The target is the chromosome partitioning protein ParB from Eubacteriales, with this sequence: MRTDDKVAQGFGVGRMTVQRFIRLTELLPPILQMVDEGKIALTPAVELSFLKKNEQENLFATMESEEATPSLSQAQRMKQLSQSGRLDMDMIFSIMTEEKGNQKETLKINTSKLKKYFPKNTTPKQMEDTIIKLLERELQRKRNRDSR

The starting design was a helical minibinder of 83 residues: MDRERLRKFAEATVDRIAKLAGADSPEDAEAARRSKALIERMTEDQLYDAAGYLIPVFRAEQMGVRLATMAEILRELERILAQ

Modelled complex:
């Protein structure tokens, strides 16, 4: 019977965990709402709570405009820059968009869909080169037709 | 730890639980109001106990799991204050 206090209360947390959650009260209300909704994980949120009020305003604006939330490593980098006085809007934007820049340079096409248009043993790089050449030729043909 | 920060945290957590749970009936609003009134009267040690109880309830609501109704929260906070 005597373990029932733990089962009935079940889920209490200790003072150290409470202190971590209190840290979250340093977040601006709209950012804290995102944490509540699960859009920002707890661990990055604790790191973001160390940002100055104006830095948090800039962060929230960036999260809205880029439709992105910071990872733990991004939050840690922002905290470090904040502590050295170097976290401005441009830096927040740069940190938040690092991965997007890499992905903007890539288009994925399933090569199984392309194989029927190419000789056997054509590499994906060879397929890419040929596709680009054909598109350039078609663009030039269209441009010549329109300019005449 | 700063008692005022604990108090603010506990009161805000009651409101966050109510929001996530969709607890918008007049009865739920009254339970939330009374819960915050009790929190105002707590010592620092009682506030740690209250926050420690509220955090798992809040996290469960984040996952769509109801661990406690607003009335049950009020009753547990009454128990903590009576210590």
């Amino acid at each position: 019977m005597r373990t029932d206090d733990k089962v009935a209360q079940g889920f209490g947390v200790g003072r150290m965990t409470v202190q971590r959650f209190i840290r979250l009260t340093e977040l601006l209300p709209p950012i804290l709402q995102m944490v509540d909704e699960g859009k920002i994980a707890l661990t990055p949120a604790v790191e973001l709570s160390f940002l100055k009020k104006n830095e948090q305003e800039n962060l929230f604006a960036t999260m809205e405009s880029e439709e992105a939330t910071p990872s733990l490593s991004q939050a840690q980098r922002m905290k470090q820059l904040s502590q050295s006085g170097r976290l401005d809007m441009d830096m927040i934007f740069s940190i938040m968009t690092e991965e997007k820049g890499n992905q903007k340079e890539t288009l994925k096409i399933n090569t199984s869909k392309l194989k029927k248009y190419f000789p056997k043993n054509t590499t994906p790089k060879q397929m890419e080169d040929t596709i680009i050449k054909l598109l350039e030729r078609e663009l030039q043909r269209k441009r010549n037709r329109d300019s005449r | 730890m700063d008692r005022e920060r604990l108090r603010k945290f506990a009161e805000a957590t009651v409101d966050r639980i109510a929001k996530l749970a969709g607890a918008d009936s007049p009865e739920d609003a009254e339970a939330a109001r009374r819960s915050k009134a009790l929190i105002e009267r707590m010592t620092e040690d009682q506030l740690y106990d209250a926050a420690g109880y509220l955090i798992p309830v809040f996290r469960a609501e984040q996952m769509g799991v109801r661990l406690a109704t607003m009335a049950e929260i009020l009753r547990e906070l009454e128990r903590i204050l009576a210590q």

The site on ParB comprised a loop, Phe11 to Val13, and an adjoining helical surface, where hydrophobic Val18, Phe21 and Ile22 were bordered by Arg15, Gln19, Arg23, Thr25, Glu26 and Asp36. The binder's first helix lay over the area around Ile22, while its third helix covered Val18, Phe21 and the loop. All structures and outcomes here were computed rather than measured, so every statement about binding is a prediction from a modeled interface.

## Trial 1: A51I

A51I, in the binder's third helix, ranked about the same as the start. Alanine and the larger isoleucine both rested against target Val18. Elsewhere, binder Phe58 and Arg59 reached target Leu42, and binder Arg5 moved away from the like charge of target Arg23, but binder Phe9 and Arg59 lost target Thr25 and Phe21, respectively. These changes may have offset one another, and the swap was not kept.

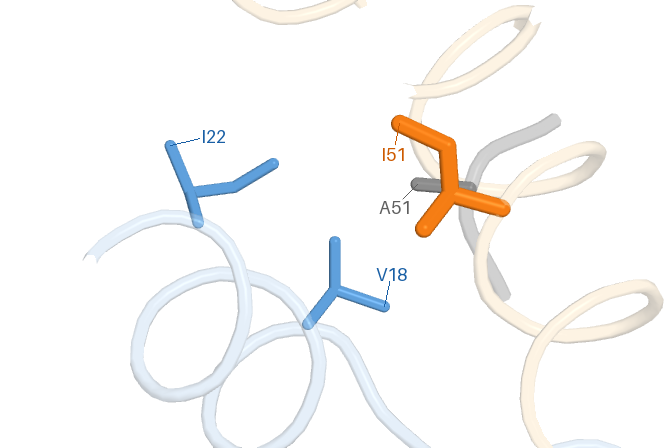
A51I beside target Val18 and Ile22, with the old side chain in gray, the new one in orange and target residues in blue. Here and below, any dashes link polar atoms that lie close in one sampled model; the text counts only contacts that most of the models share.

## Trial 2: K19Q

K19Q, in the first helix, gave a predicted gain and was carried forward. The swap removed a positive charge, but neither lysine nor glutamine at this binder position held a steady contact with ParB, so the contacts do not explain the improvement.

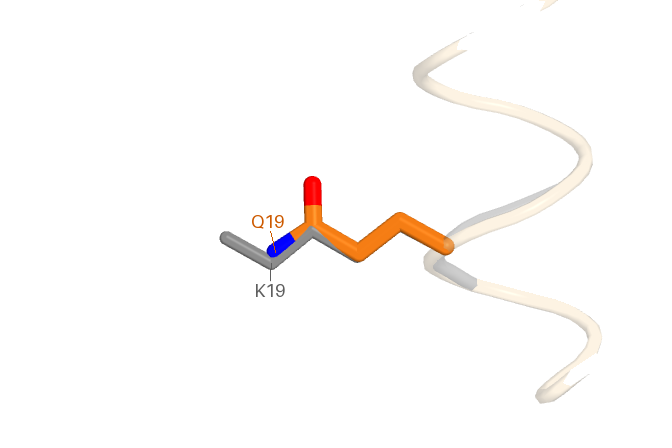
K19Q, with the old binder laid onto the new pose and no target residue near enough to be drawn.

## Trial 3: E76R

The charge reversal E76R, in the fourth helix, left the ranking essentially unchanged. Binder Glu76 had formed a salt bridge with target Lys6, whereas the arginine hydrogen-bonded to the backbone of target Gln9. One polar contact apparently stood in for another, and the glutamate stayed.

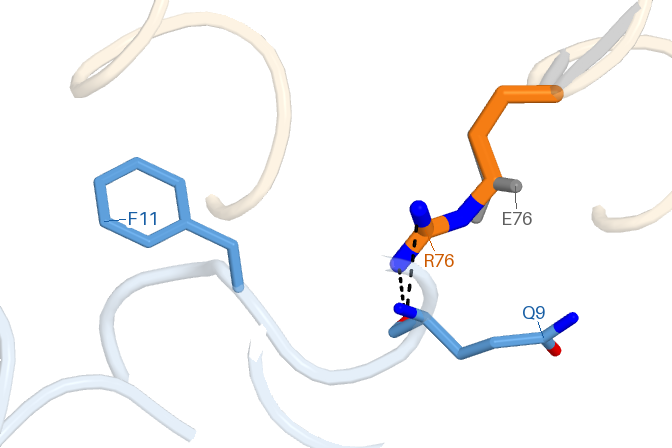
E76R near target Gln9 and Phe11, with the old binder laid onto the new pose.

## Trial 4: F9Y+A51I

F9Y+A51I ranked better and became the best design so far. In the first helix, Tyr9 covered target Phe21, Ile22 and Thr25 as the phenylalanine had, while Ile51 retained the contact with target Val18. Binder Met1 also regained a contact with target Gln19 seen in the starting design.

Tyrosine keeps the aromatic ring and adds a hydroxyl, which may suit a hydrophobic patch with a polar edge. A51I had been neutral on the starting design, which points toward the tyrosine or the combination, but F9Y was never tried alone.

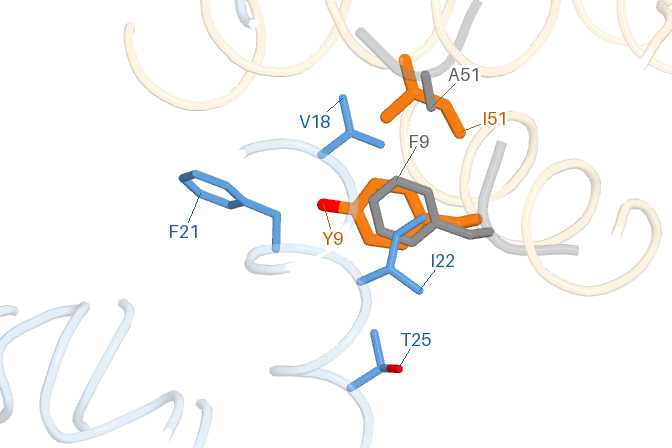
F9Y+A51I with target Val18, Phe21, Ile22 and Thr25.

## Trial 5: L6E+I55M

L6E+I55M was computed to be highly unfavorable and was discarded. Beforehand, Leu6 in the first helix had only grazed target Ile22, while Ile55 in the third sat among target Val13, Val18 and Phe21. The variant could not be placed reliably on ParB, so its contacts are unknown. A charge at position 6 might have disturbed the binder's own packing, or flexible methionine might have fitted the hydrophobic patch poorly.

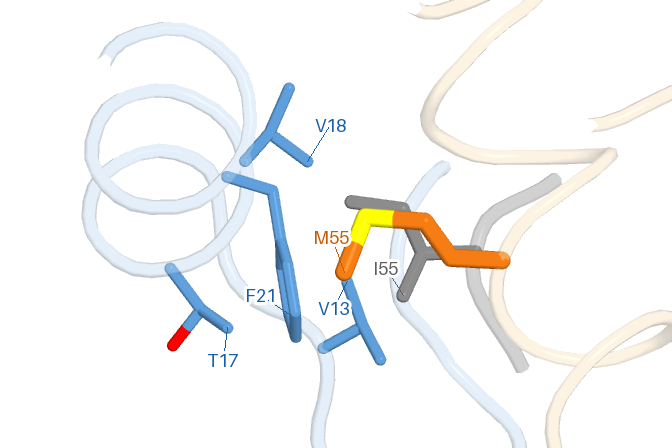
I55M with target Val13, Thr17, Val18 and Phe21.

## Trial 6: V57I

V57I, in the third helix, made no appreciable difference to the ranking. Valine had no steady partner on ParB, and isoleucine, one carbon larger, reached target Phe11. Meanwhile, binder Arg5 lost a hydrogen bond to the backbone of target Ile22, perhaps cancelling the benefit. The best design so far stayed as it was.

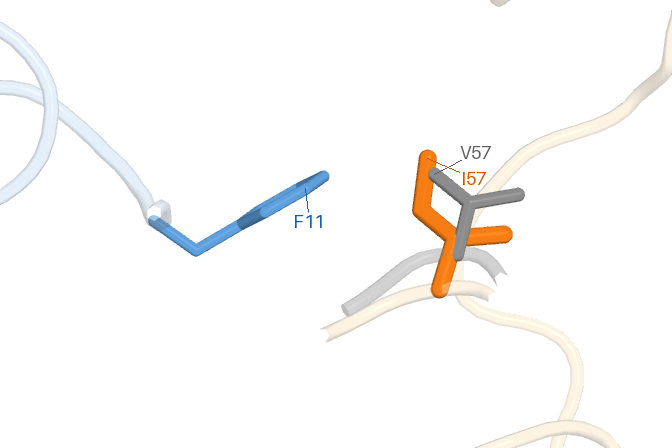
V57I beside target Phe11.

## Trial 7: V57I+F58M

V57I+F58M was predicted to boost binding, and both swaps were kept. Binder Ile57 again reached target Phe11, while its neighbor at position 58 made no lasting target contact as either phenylalanine or methionine. Since V57I alone had been neutral on the same design, F58M appears to have mattered, by itself or together with the isoleucine. It may have altered packing within the binder, though the contacts do not show how it helped.

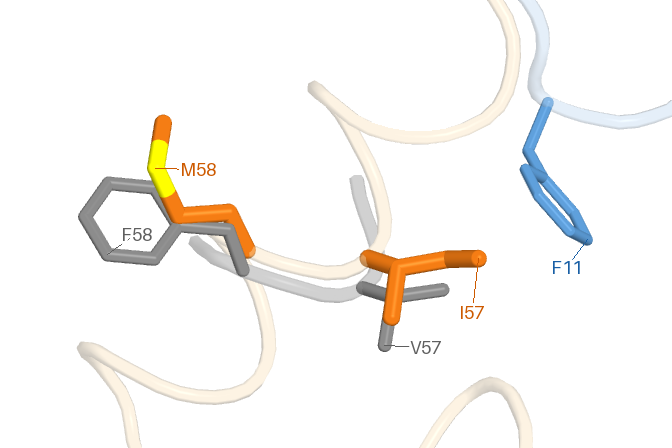
V57I+F58M with target Phe11.

## Trial 8: Y9S

Y9S brought a large predicted loss and was dropped. Binder Tyr9 had spanned target Phe21, Ile22 and Thr25, but serine reached only Ile22. Binder Met1, Arg59 and Gln62 also lost their packing against target Gln19, Phe21 and Asp36, respectively. New contacts from binder Arg5 to target Glu26 and from binder Met58 to target Phe21 did not compensate. This single swap suggests that position 9 needs a broad ring to cover the hydrophobic surface beneath it.

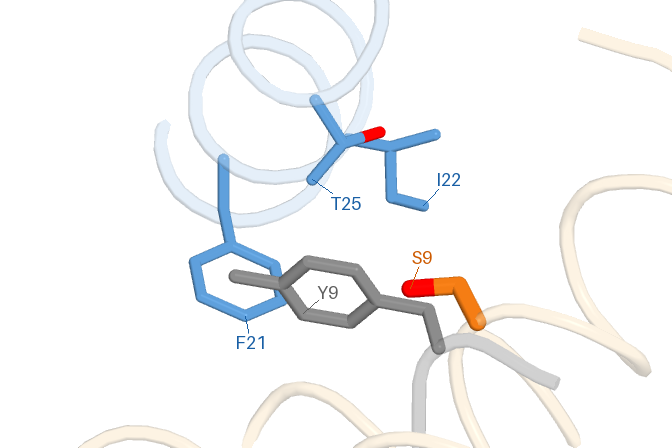
Y9S with target Phe21, Ile22 and Thr25.

## Trial 9: R16M+D45A

R16M+D45A ranked far worse, and neither swap was kept. Asp45 in the third helix had formed a salt bridge with target Arg15, which alanine merely brushed. In the first helix, Arg16 had lightly touched target Asp36, and methionine held no steady contact. The lost salt bridge is the likelier cause, but both swaps removed a charge lying near an opposite one on ParB, and their effects cannot be separated.

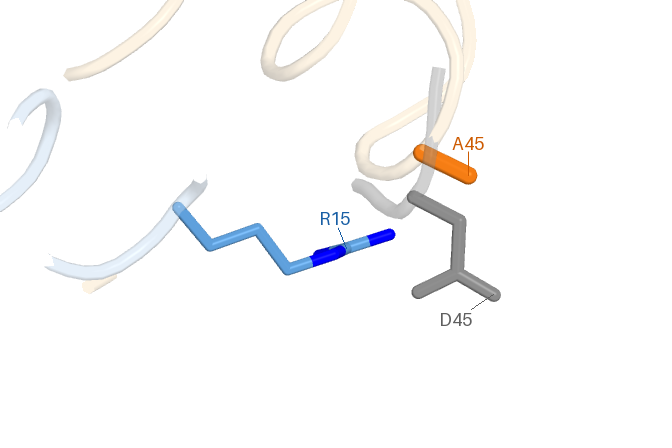
D45A beside target Arg15.

## Trial 10: Q19R+I55L

Q19R+I55L was predicted to diminish binding and was set aside. Binder position 19 still had no steady contact, and Leu55 met target Val13, Val18 and Phe21 just as isoleucine had, so the contacts offer no clear explanation. Leucine branches differently and may have fitted less snugly. Arginine also restored a positive charge where replacing lysine with glutamine had helped, so either swap could have contributed.

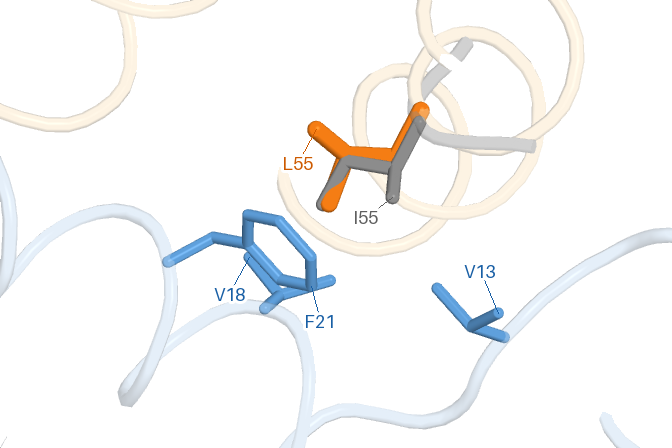
I55L with target Val13, Val18 and Phe21.

## Trial 11: Y48W+R59L

Y48W+R59L, both in the third helix, ranked worse and was not carried forward. Tryptophan still lay against target Arg15, Val18 and Gln19, but lacked the hydrogen bond that binder Tyr48 had made to that glutamine. Leu59 preserved the arginine's contact with target Phe21, while binder Gln62 lost its packing against target Asp36. With the hydrophobic partners retained, the cost may have come from the polar edges of the site.

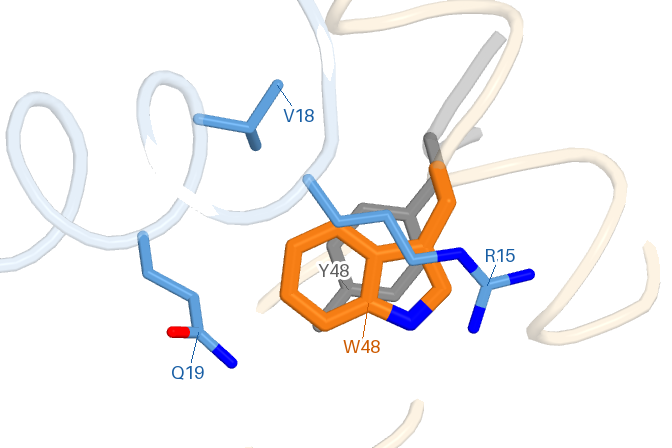
Y48W with target Arg15, Val18 and Gln19.

## Trial 12: D49K

With D49K, in the third helix, the design ranked about level with the best so far, and the swap was not adopted. Neither side chain engaged ParB consistently. That probably explains why even a charge reversal was tolerated one helical turn from binder Asp45.

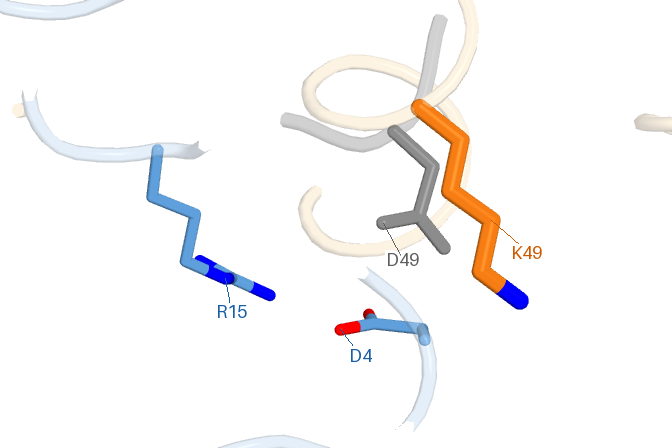
D49K with target Asp4 and Arg15.

## Trial 13: Y48A+G52M

Y48A+G52M produced a large predicted loss and was rejected. No dependable bound arrangement emerged, so only the old contacts offer clues. Alanine removed the ring that had lain against target Arg15, Val18 and Gln19, along with its hydrogen bond. Binder Gly52, a turn further along the third helix, had made a backbone-to-backbone hydrogen bond with target Val13, and a methionine side chain could have obstructed so close an approach. Either change might have been enough.

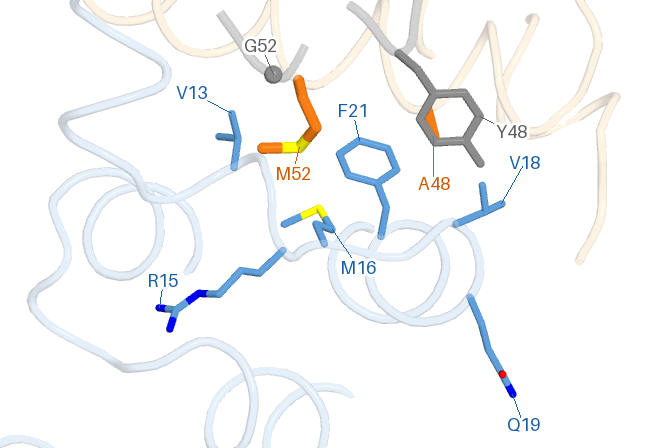
Y48A+G52M with target Val13, Arg15, Met16, Val18, Gln19 and Phe21.

## Trial 14: R5I+G52W

R5I+G52W was computed to be strongly unfavorable and was not kept. Arg5 in the first helix had rested on target Ile22, hydrogen-bonded to Thr25 and formed a salt bridge with Glu26. Isoleucine retained only a glancing contact with Ile22.

Binder Trp52 lost the glycine's backbone hydrogen bond and lay against target Gly14, Thr17 and Val18 instead. The binder shifted, with its Tyr53 and Pro56 leaving target Phe11 and its Ile55 leaving target Val13. The bulky ring plausibly pushed the helix off the loop, although the lost arginine contacts may also have been costly.

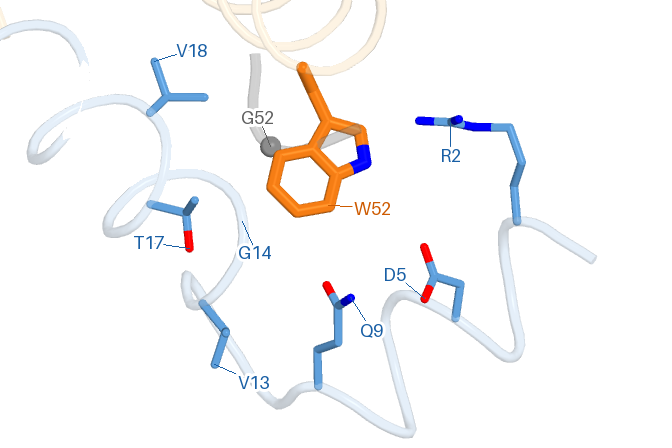
G52W with target Arg2, Asp5, Gln9, Val13, Gly14, Thr17 and Val18.

## Trial 15: I55L+R59M

I55L+R59M ranked far below the best design so far and was discarded. Both positions kept their partners, Leu55 against target Val13, Val18 and Phe21, and Met59 against Phe21. The losses appeared elsewhere, as binder Met1, Tyr9 and Gln62 ceased to pack against target Gln19, Phe21 and Asp36, respectively. Reshaping two side chains around Phe21 may have changed how both helices sat. I55L had now appeared in two unfavorable pairs, which casts suspicion on it without isolating it.

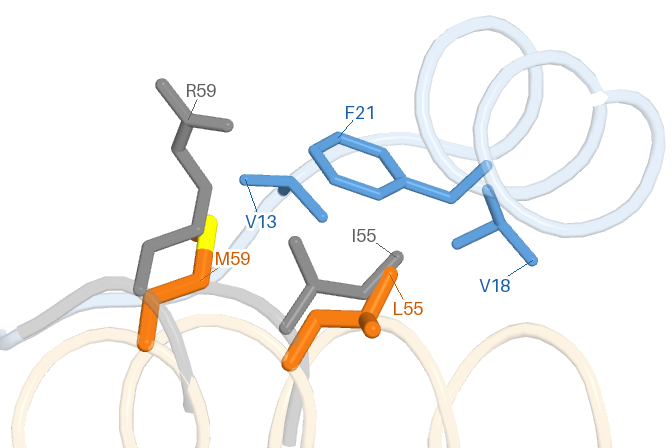
I55L+R59M with target Val13, Val18 and Phe21.

## Trial 16: Y9A+R59L

Y9A+R59L was predicted to diminish binding sharply, and both swaps were dropped. Like serine before it, alanine at binder position 9 kept target Ile22 but lost Phe21 and Thr25. This time Leu59 also failed to hold target Phe21, although binder Met58 came into contact with it. The result fits the need for a ring at position 9, with an unknown contribution from R59L.

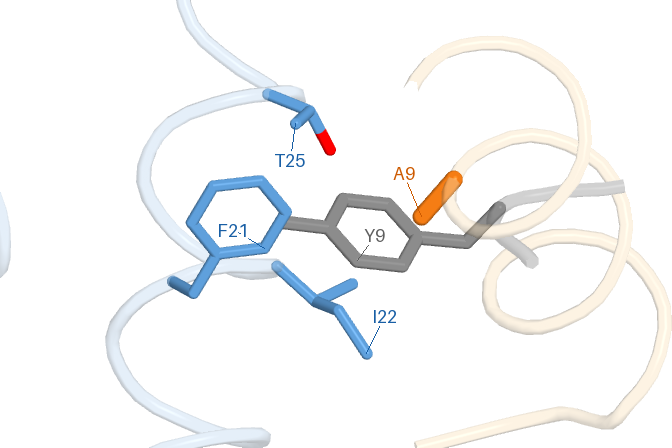
Y9A with target Phe21, Ile22 and Thr25.

## Trial 17: L67A+E76Y

L67A+E76Y was computed to be roughly neutral and was not adopted. Leu67, in a binder loop, had skimmed target Phe11, and alanine gave up that contact. Binder position 76 had no steady partner here as either glutamate or tyrosine. The pose shifted, and binder Tyr53, Pro56 and Ile57 all parted from target Phe11. The contacts do not explain why this cost so little, though it suggests that covering Phe11 was dispensable in the shifted pose.

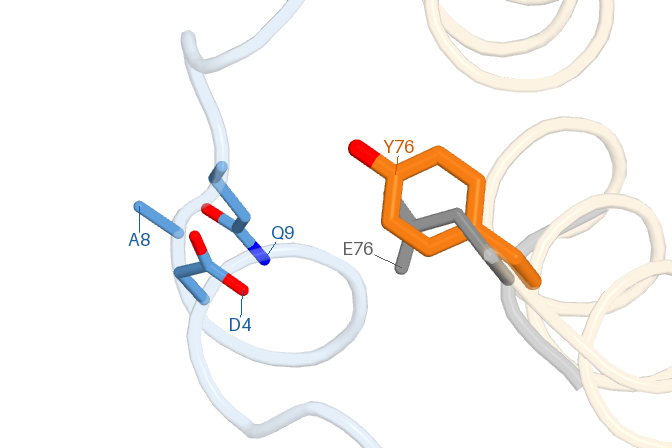
E76Y with target Asp4, Ala8 and Gln9.

## The final design

The best design overall came from trial 7 and carried F9Y+K19Q+A51I+V57I+F58M. It ranked far better than the start, and its interface was predicted with confidence.

Its sequence was: MDRERLRKYAEATVDRIAQLAGADSPEDAEAARRSKALIERMTEDQLYDAIGYLIPIMRAEQMGVRLATMAEILRELERILAQ

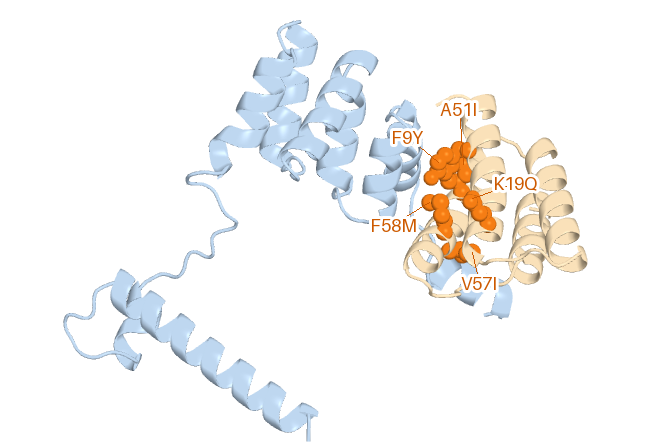
The whole final complex, with the target in pale blue, the binder in pale orange and the side chains that differ from the start as orange spheres.

## What ParB wants from a binder

The predictions favor close hydrophobic coverage of target Val13, Val18, Phe21 and Ile22. The clearest case is an aromatic ring at binder position 9, tyrosine in the best design. Along the third helix, they favor Tyr48 for packing and a hydrogen bond to target Gln19, Gly52 for a close backbone approach to target Val13, and Ile55 for a branched side chain within the hydrophobic patch. Binder Ile51 and Ile57 meet target Val18 and Phe11, though neither helped alone.

Around that core, the favored design pairs binder Asp45 with target Arg15, binder Arg5 with target Glu26 and binder Gln62 with target Asp36, and lays binder Arg59 against target Phe21. It also has glutamine at position 19 and methionine at 58, neither with a steady target contact.

The predictions argue against small residues at binder position 9. Less certainly, because the swaps came in pairs, they argue against bulk at 52, replacing Tyr48, Ile55 or Arg59, and removing the charges at 5 and 45. Swaps at binder positions 49, 67 and 76 were tolerated but brought no predicted gain.